A serine at the start of a helix, where acyl carrier proteins typically carry their phosphopantetheine arm, marks the site studied here. The target is an acyl carrier protein from Paenibacillus, possibly a single domain of it, and the binder is a nanobody.

Target: MEYITQTKICEKLKRILKDENIVGQEHLADVSVFANLMEQYGMDSMGLIRFIVAIEEYFQIEFQDEQLLPEWFATIHDISELVMNCLELQQKR

Starting nanobody: QVQLVESGGGLVQVGGSLRLSCVVSGSVRTMLLTGWYRQAPGKRREMVADIVLLIMTNYAGSVKGRFTISRDNAKKTSYLQMNNVKPEDTGVYYCRLYSRREYWGQGTQVTVSS

The two are predicted to dock like this:
């Protein structure tokens, strides 16, 4: 369950990067989920903010202040773990 | 309703210091960007400093080494420490918040006198 969900989250994160023009389009075909987005794909600080907003909007989640460290948003894999945790917490009442 | 309330503005001598504060009141989502902008008479509003996420700070070249931005997330407060002020620092200073949408304060006047 969680593995399948994380894989789909990563696929959606790649789609968001493309649809919101956050990184160069030529990089998106082979984006590694472990590659550093700012260092390897040129995402700047405002790109990161736009990405976070789009993620929160698509998944209907809200990242907490403690999660807003730039290194925790470094890769698609890192971000997918944050998203998955937020979704799991929403499912618990 | 979200409101940004600036304080700490006023008259300061050239070479002096001033600390601006901006308190966010109301129910606001996670603060993704907090910042300070300024506008001198007849000029466009310009960025002075901001913090993106928790720790990514940016400064205008004209204030680097003289101004320091900081924030206290528990108090929902942003600060601008202005040191070694110059006449060109005169203007209205506006607090900016980005939290799913953009919010601005009403501004506080800073006047640098010789």
């Amino acid at each position: 369950m969680e593995y399948i969900t994380q894989t789909k989250i990563c696929e959606k994160l790649k789609r968001i990067l493309k649809d919101e023009n956050i990184v160069g389009q030529e990089h998106l075909a082979d984006v590694s989920v472990f590659a550093n987005l700012m260092e390897q794909y040129g995402m700047d600080s405002m790109g990161l903010i736009r990405f976070i907003v789009a993620i929160e909007e698509y998944f209907q989640i809200e990242f907490q202040d403690e999660q807003l460290l730039p290194e925790w948003f470094a890769t698609i894999h890192d971000i997918s773990e944050l998203v998955m945790n937020c979704l799991e917490l929403q499912q618990k009442r | 309703q979200v409101q940004l309330v600036e304080s700490g503005g006023g008259l300061v001598q050239v070479g002096g210091s001033l600390r601006l504060s901006c308190v966010v009141s109301g129910s606001v989502r996670t603060m993704l960007l907090t910042g300070w902008y300024r506008q001198a008479p007849g000029k466009r509003r310009e960025m002075v400093a901001d913090i993106v996420l928790l720790i990514m700070t940016n400064y205008a070249g004209s204030v680097k080494g003289r101004f320091t931005i900081s924030r206290d997330n528990a108090k929902k407060t942003s600060y601008l420490q202005m040191n070694n002020v110059k006449p060109e620092d005169t203007g209205v200073y506006y607090c900016r918040l980005y939290s799913r949408r953009e919010y601005w304060g009403q501004g506080t006047q800073v006047t640098v006198s010789s």

All structures are modelled, and all effects on binding are computed from them rather than measured. Numbering is sequential along each chain, not an antibody scheme. Each trial makes replacements in the reference, the best nanobody so far.

## Trial 1

Binder L33 rests on target I49, while L54 lies against target L68 and L69 and forms a backbone hydrogen bond with L68. Can you order L to W at position 33 and L to Y at position 54 without losing binding?

Result: No, predicted binding drops. No reliable pose emerges, so it is unclear whether either ring is too bulky.

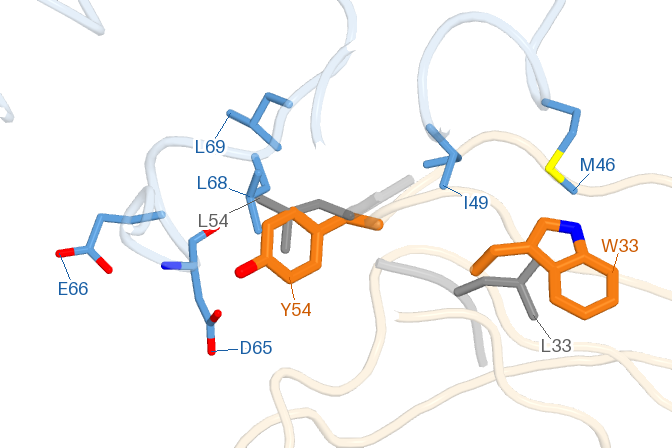
L to W at 33 and L to Y at 54 near target I49, L68 and L69, with old side chains gray, new ones orange and target residues blue. Here and below, any dashes link polar atoms that lie close in one sampled model; the text counts only contacts that most of the models share.

## Trial 2

The same leucines cover target I49, L68 and L69. Does L to Y at position 33 with L to D at position 54 make a better binder?

Result: No, it is predicted comparable, so the reference stays. Y33 reaches target M46 as well as I49, while D54 finds no stable partner. Gains and losses may cancel.

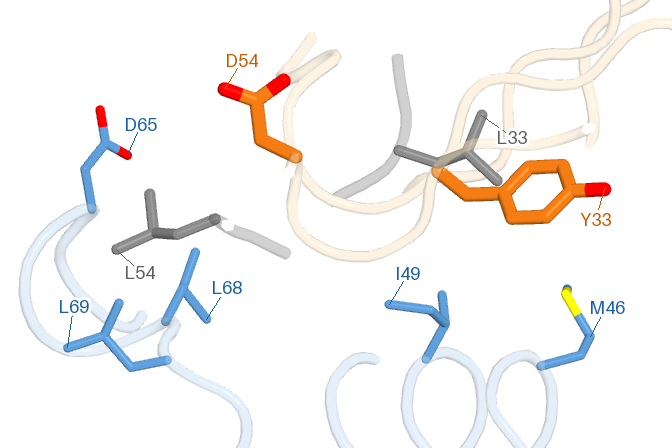
L to Y at 33 and L to D at 54 near target M46, I49 and L68.

## Trial 3

Binder L33 touches target I49, and L53 sits among target L48, I52, L68 and P70. What does L to V at both positions 33 and 53 do to the interaction?

Result: It is predicted to loosen. The pose is uncertain, but valine may be too short to reach these hydrophobic partners.

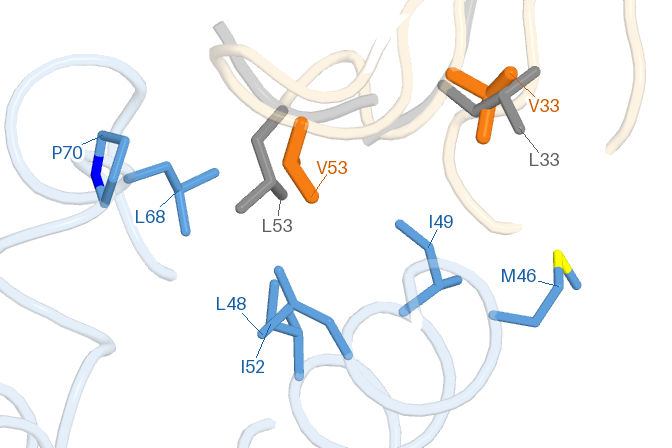
L to V at 33 and 53 near target L48, I49, I52 and P70.

## Trial 4

Binder L54 meets target L68 and L69, and R100 grazes target E56 and E57. Can you safely order L to Y at position 54 with R to G at position 100?

Result: No, binding likely drops, and the model cannot place the binder confidently. Both losing designs with Y54 also carry another replacement, so tyrosine is only a suspect.

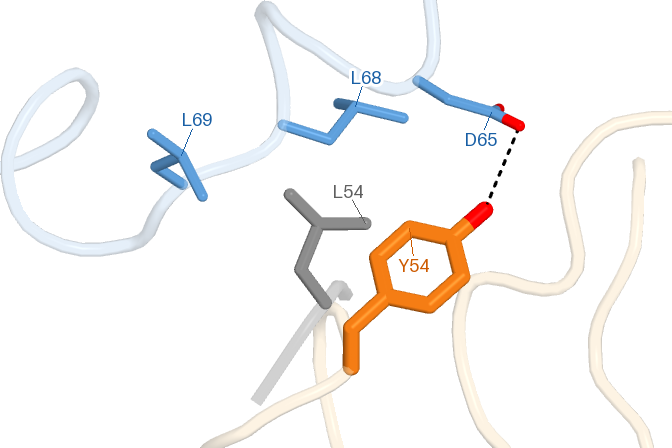
L to Y at 54 near target D65, L68 and L69.

## Trial 5

Binder L33 contacts target I49, and M56 contacts target P70. Is the variant with L to I at position 33 and M to F at position 56 the better binder?

Result: No, it is predicted worse. Both positions stay hydrophobic, so shape may matter, but there is no dependable pose to show how.

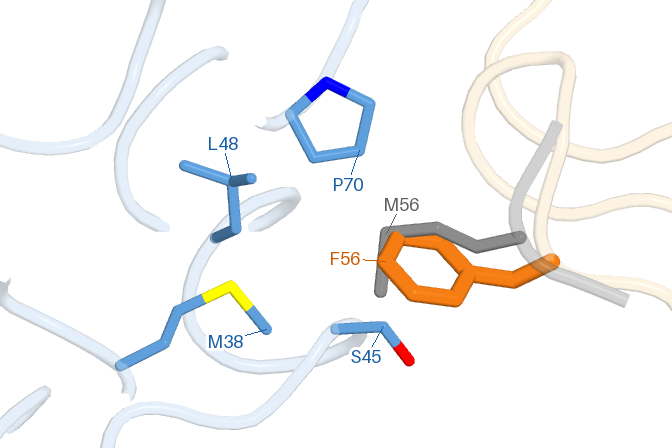
M to F at 56 near target M38 and P70.

## Trial 6

Binder L54 leans on target L68 and L69, while R100 only brushes target E56 and E57. What happens with L to T at position 54 and R to F at position 100?

Result: Nothing notable; the predicted interaction holds, and the reference stays. T54 makes only faint contact, but F100 rests on target E57 and binder R29 gains a salt bridge to target E56, perhaps compensating.

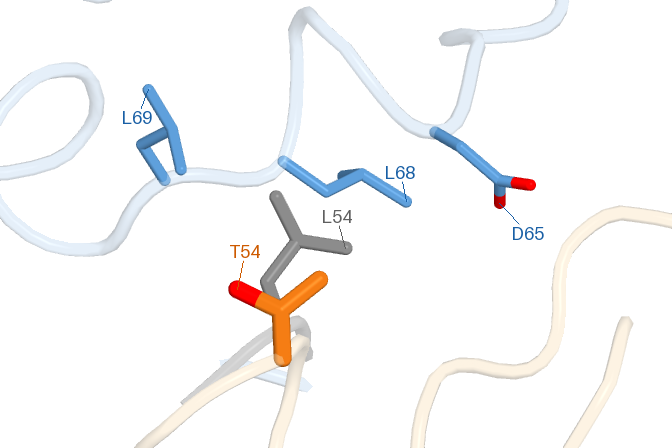
L to T at 54 near target D65, L68 and L69.

## Trial 7

Binder T30 hydrogen-bonds to the target's F63 backbone and touches its L68, while L32 nestles against target I49, I52 and L68. Can you order T to R at position 30 and L to F at position 32 without losing binding?

Result: Yes, predicted binding holds steady, leaving the reference in place. R30 forms salt bridges with target E56, E62 and D65, and F32 trades target L68 for V53. The new charge pairs may merely offset the lost backbone bond and packing.

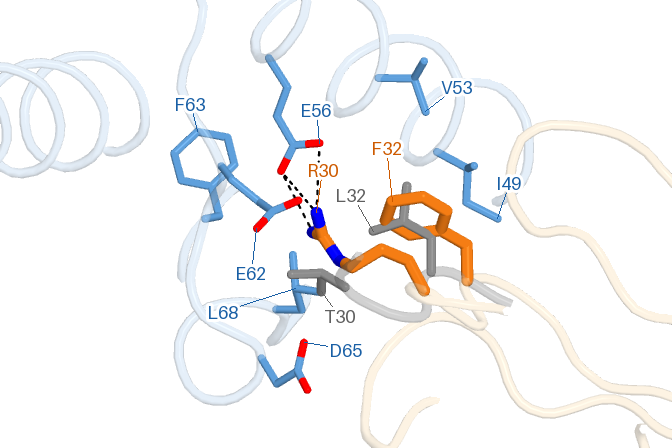
T to R at 30 and L to F at 32 near target V53, E56, E62 and D65.

## Trial 8

Binder L32 and Y98 both touch target I49, with L32 also reaching I52 and L68. Does L to W at position 32 with Y to W at position 98 make a better binder?

Result: No, it is predicted worse, with no trustworthy pose. Two tryptophans may crowd the same stretch of helix.

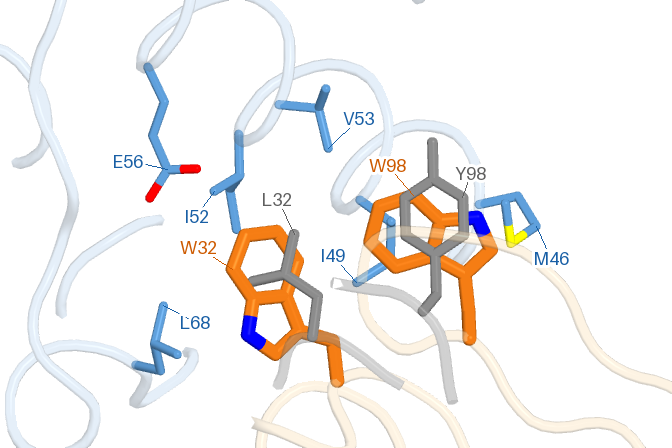
L to W at 32 and Y to W at 98 near target I49, I52 and L68.

## Trial 9

Binder I55 lies on target P70, and Y98 on target I49. What do I to T at position 55 and Y to F at position 98 do to the interaction?

Result: They are predicted to tighten it greatly, giving a new reference. F98 keeps target I49, T55 hardly engages, and binder T30 and L54 gain contacts with target D65 and E66, respectively. Shedding a hydroxyl may suit the hydrophobic helix face, though neither replacement can be credited alone.

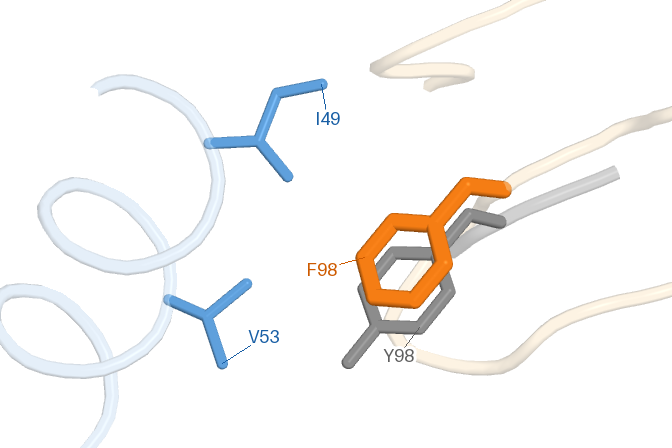
Y to F at 98 near target I49 and V53.

## Trial 10

Binder L54 now spans target D65, E66, L68 and L69, and M56 touches target M38 and P70. Can you safely order L to M at position 54 with M to Y at position 56?

Result: No, binding likely drops. Y56 keeps both partners, but M54 only skims target L68, without the backbone bond, and binder L32 loses target I52. The binder may sit less snugly.

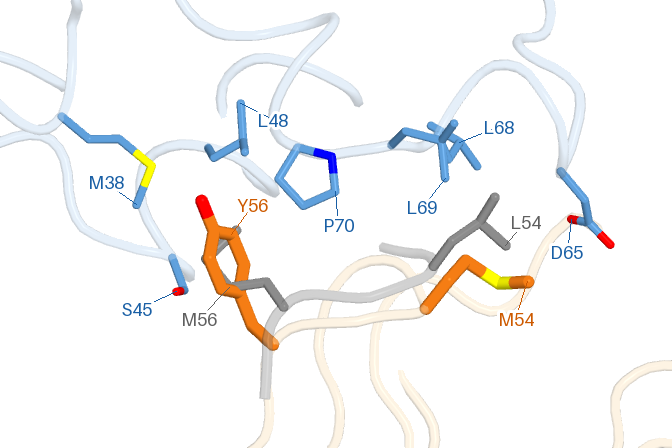
L to M at 54 and M to Y at 56 near target M38, L68 and P70.

## Trial 11

Binder R29 forms a salt bridge with target E62, and L53 sits among target L48, I52, L68 and P70. Is the variant with R to K at position 29 and L to Y at position 53 the better binder?

Result: No, it is predicted far worse, and no convincing pose appears. Lysine keeps the charge, so the likelier problem is a large polar ring in a leucine-sized pocket.

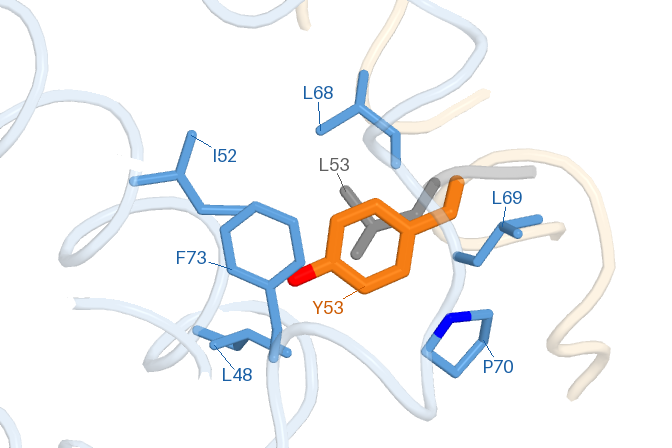
L to Y at 53 near target L48, I52, L68 and P70.

## Trial 12

Binder L32 touches target I49, I52 and L68, and F98 shares I49. What do L to I at position 32 and F to W at position 98 do to the interaction?

Result: They are predicted to loosen it greatly. W98 spreads over target M46, I49 and V53, but I32 retains only I49. Wider surface coverage apparently cannot make up for the lost packing.

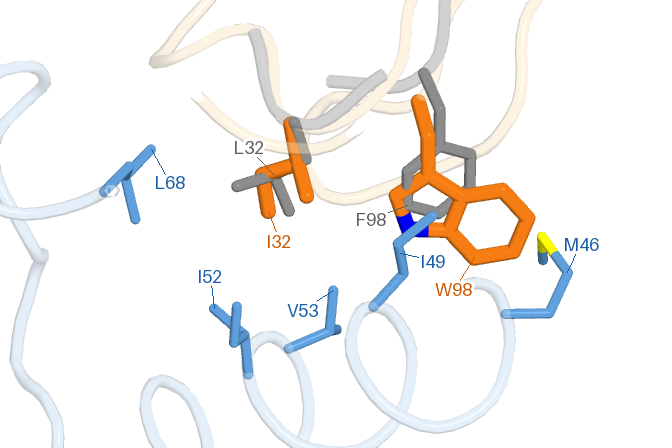
L to I at 32 and F to W at 98 near target M46, I49, I52 and V53.

## Trial 13

Binder L32 covers target I49, I52 and L68, and R100 now forms a salt bridge with target E56. Can you order L to Q at position 32 and R to K at position 100 without losing binding?

Result: No, predicted binding drops. Both new residues make only glancing contact. Polar glutamine probably suits this patch poorly, and the salt bridge is gone too.

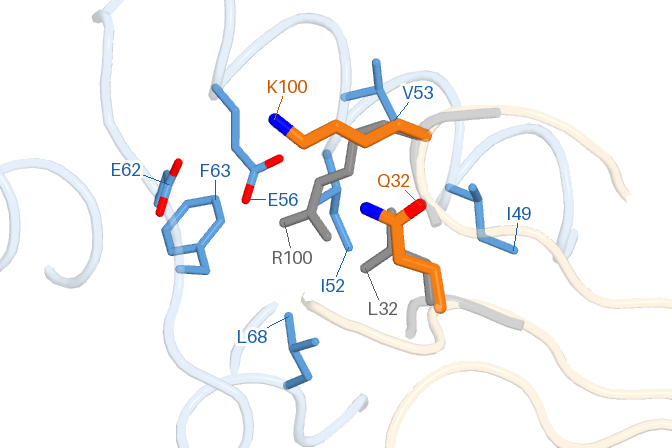
L to Q at 32 and R to K at 100 near target I49, I52 and E56.

## Trial 14

Binder R29 pairs with target E62, while T30 hydrogen-bonds to target D65 and the F63 backbone and touches L68. Does R to S at position 29 with T to N at position 30 make a better binder?

Result: Yes, it is predicted better and becomes the reference. S29 still touches target E62. N30 keeps the F63 bond and adds one to target E56, while binder M31's backbone bonds to target D65. This network may outweigh the lost salt bridge.

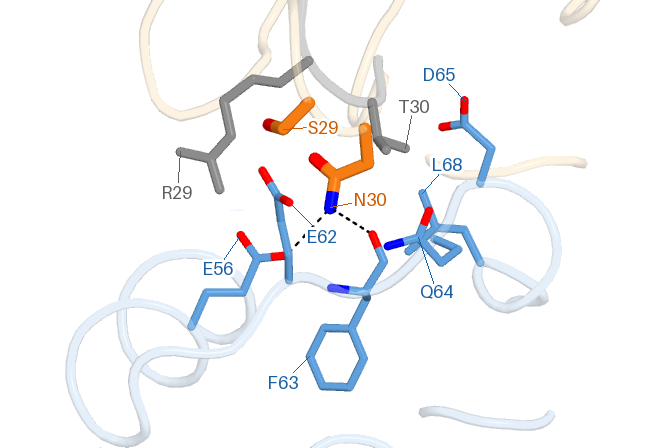
R to S at 29 and T to N at 30 near target E56, E62, F63 and D65.

## Trial 15

Binder N30 hydrogen-bonds to target E56 and F63, and L54 contacts target E66, L68 and L69. What do N to R at position 30 and L to V at position 54 do to the interaction?

Result: They are predicted to loosen it greatly. R30 makes a salt bridge with target E56, but V54 misses target E66 and binder M31 loses its bond to target D65. These modest losses do not fully explain the drop.

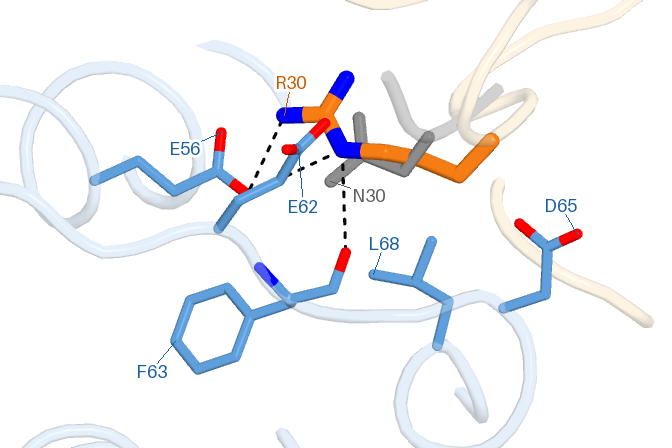
N to R at 30 near target E56, F63 and D65.

## Trial 16

Binder L53 sits among target L48, I52, L68 and P70, and F98 covers target I49 and V53. Can you safely order L to K at position 53 with F to L at position 98?

Result: No, predicted binding falls sharply, and the pose is unresolved. Burying lysine's charge among hydrophobic residues is a plausible cause.

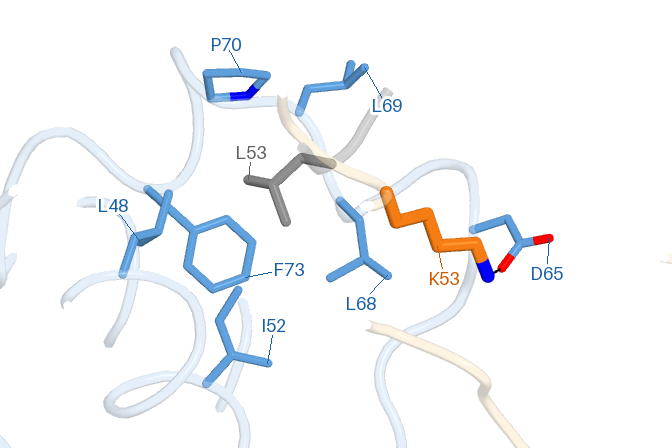
L to K at 53 near target L48, I52, L68 and P70.

## Trial 17

Binder S29 touches target E62, and F98 lies on target I49 and V53. Is the variant with S to H at position 29 and F to V at position 98 the better binder?

Result: Yes, it is predicted better and becomes the reference. H29 keeps target E62 and hydrogen-bonds to target E56. V98 retains I49, and binder L33 gains target M46. Histidine may suit the acidic edge, though the two effects cannot be separated.

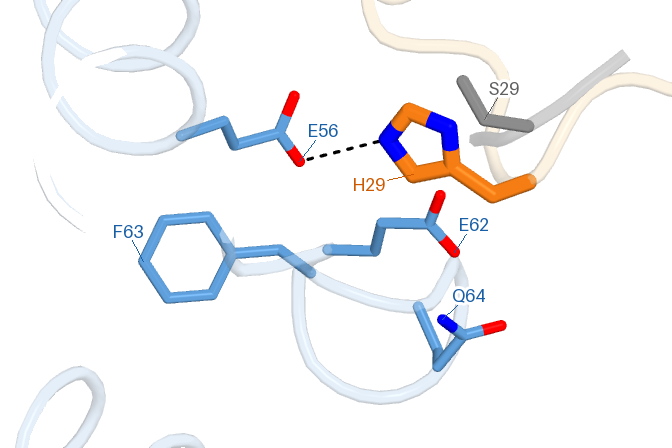
S to H at 29 near target E56 and E62.

## What this target wants

The design from trial 17 is the best overall, carrying H29, N30, T55 and V98. Its modelled interface is confident, and it is predicted to bind far better than the start.

Final nanobody: QVQLVESGGGLVQVGGSLRLSCVVSGSVHNMLLTGWYRQAPGKRREMVADIVLLTMTNYAGSVKGRFTISRDNAKKTSYLQMNNVKPEDTGVYYCRLVSRREYWGQGTQVTVSS

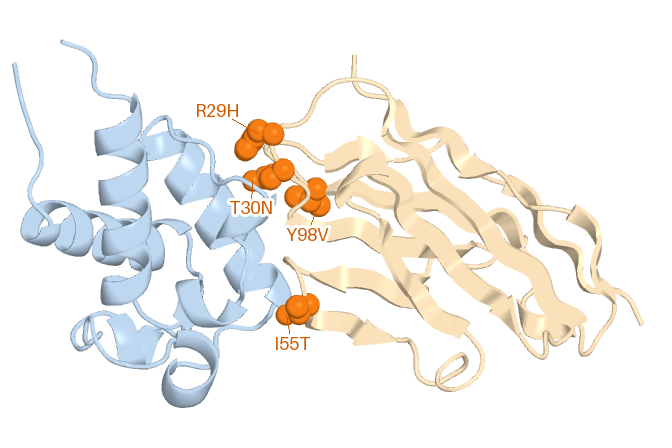
The final complex, with the target pale blue, the binder pale orange and side chains that differ from the start as orange spheres.

The predictions favor a hydrophobic center on target L48, I49, I52, L68 and P70, served by binder leucines 32, 33 and 53, with V52 and M56 alongside. They also favor L54, whose backbone bonds to target L68. Position 98 does well with phenylalanine or valine against target I49.

Along the target's acidic edge, they favor hydrogen-bonding side chains: H29 and N30 toward target E56, with N30 also holding the F63 backbone. Binder R100 supplies a salt bridge to target E57, but arginine at 30 brings no predicted gain.

Because replacements come in pairs, the warnings are tentative. The predictions argue against valine, tyrosine or lysine at 53, isoleucine or glutamine at 32, tryptophan at 32, 33 or 98, tyrosine at 54, and aromatic rings at 56.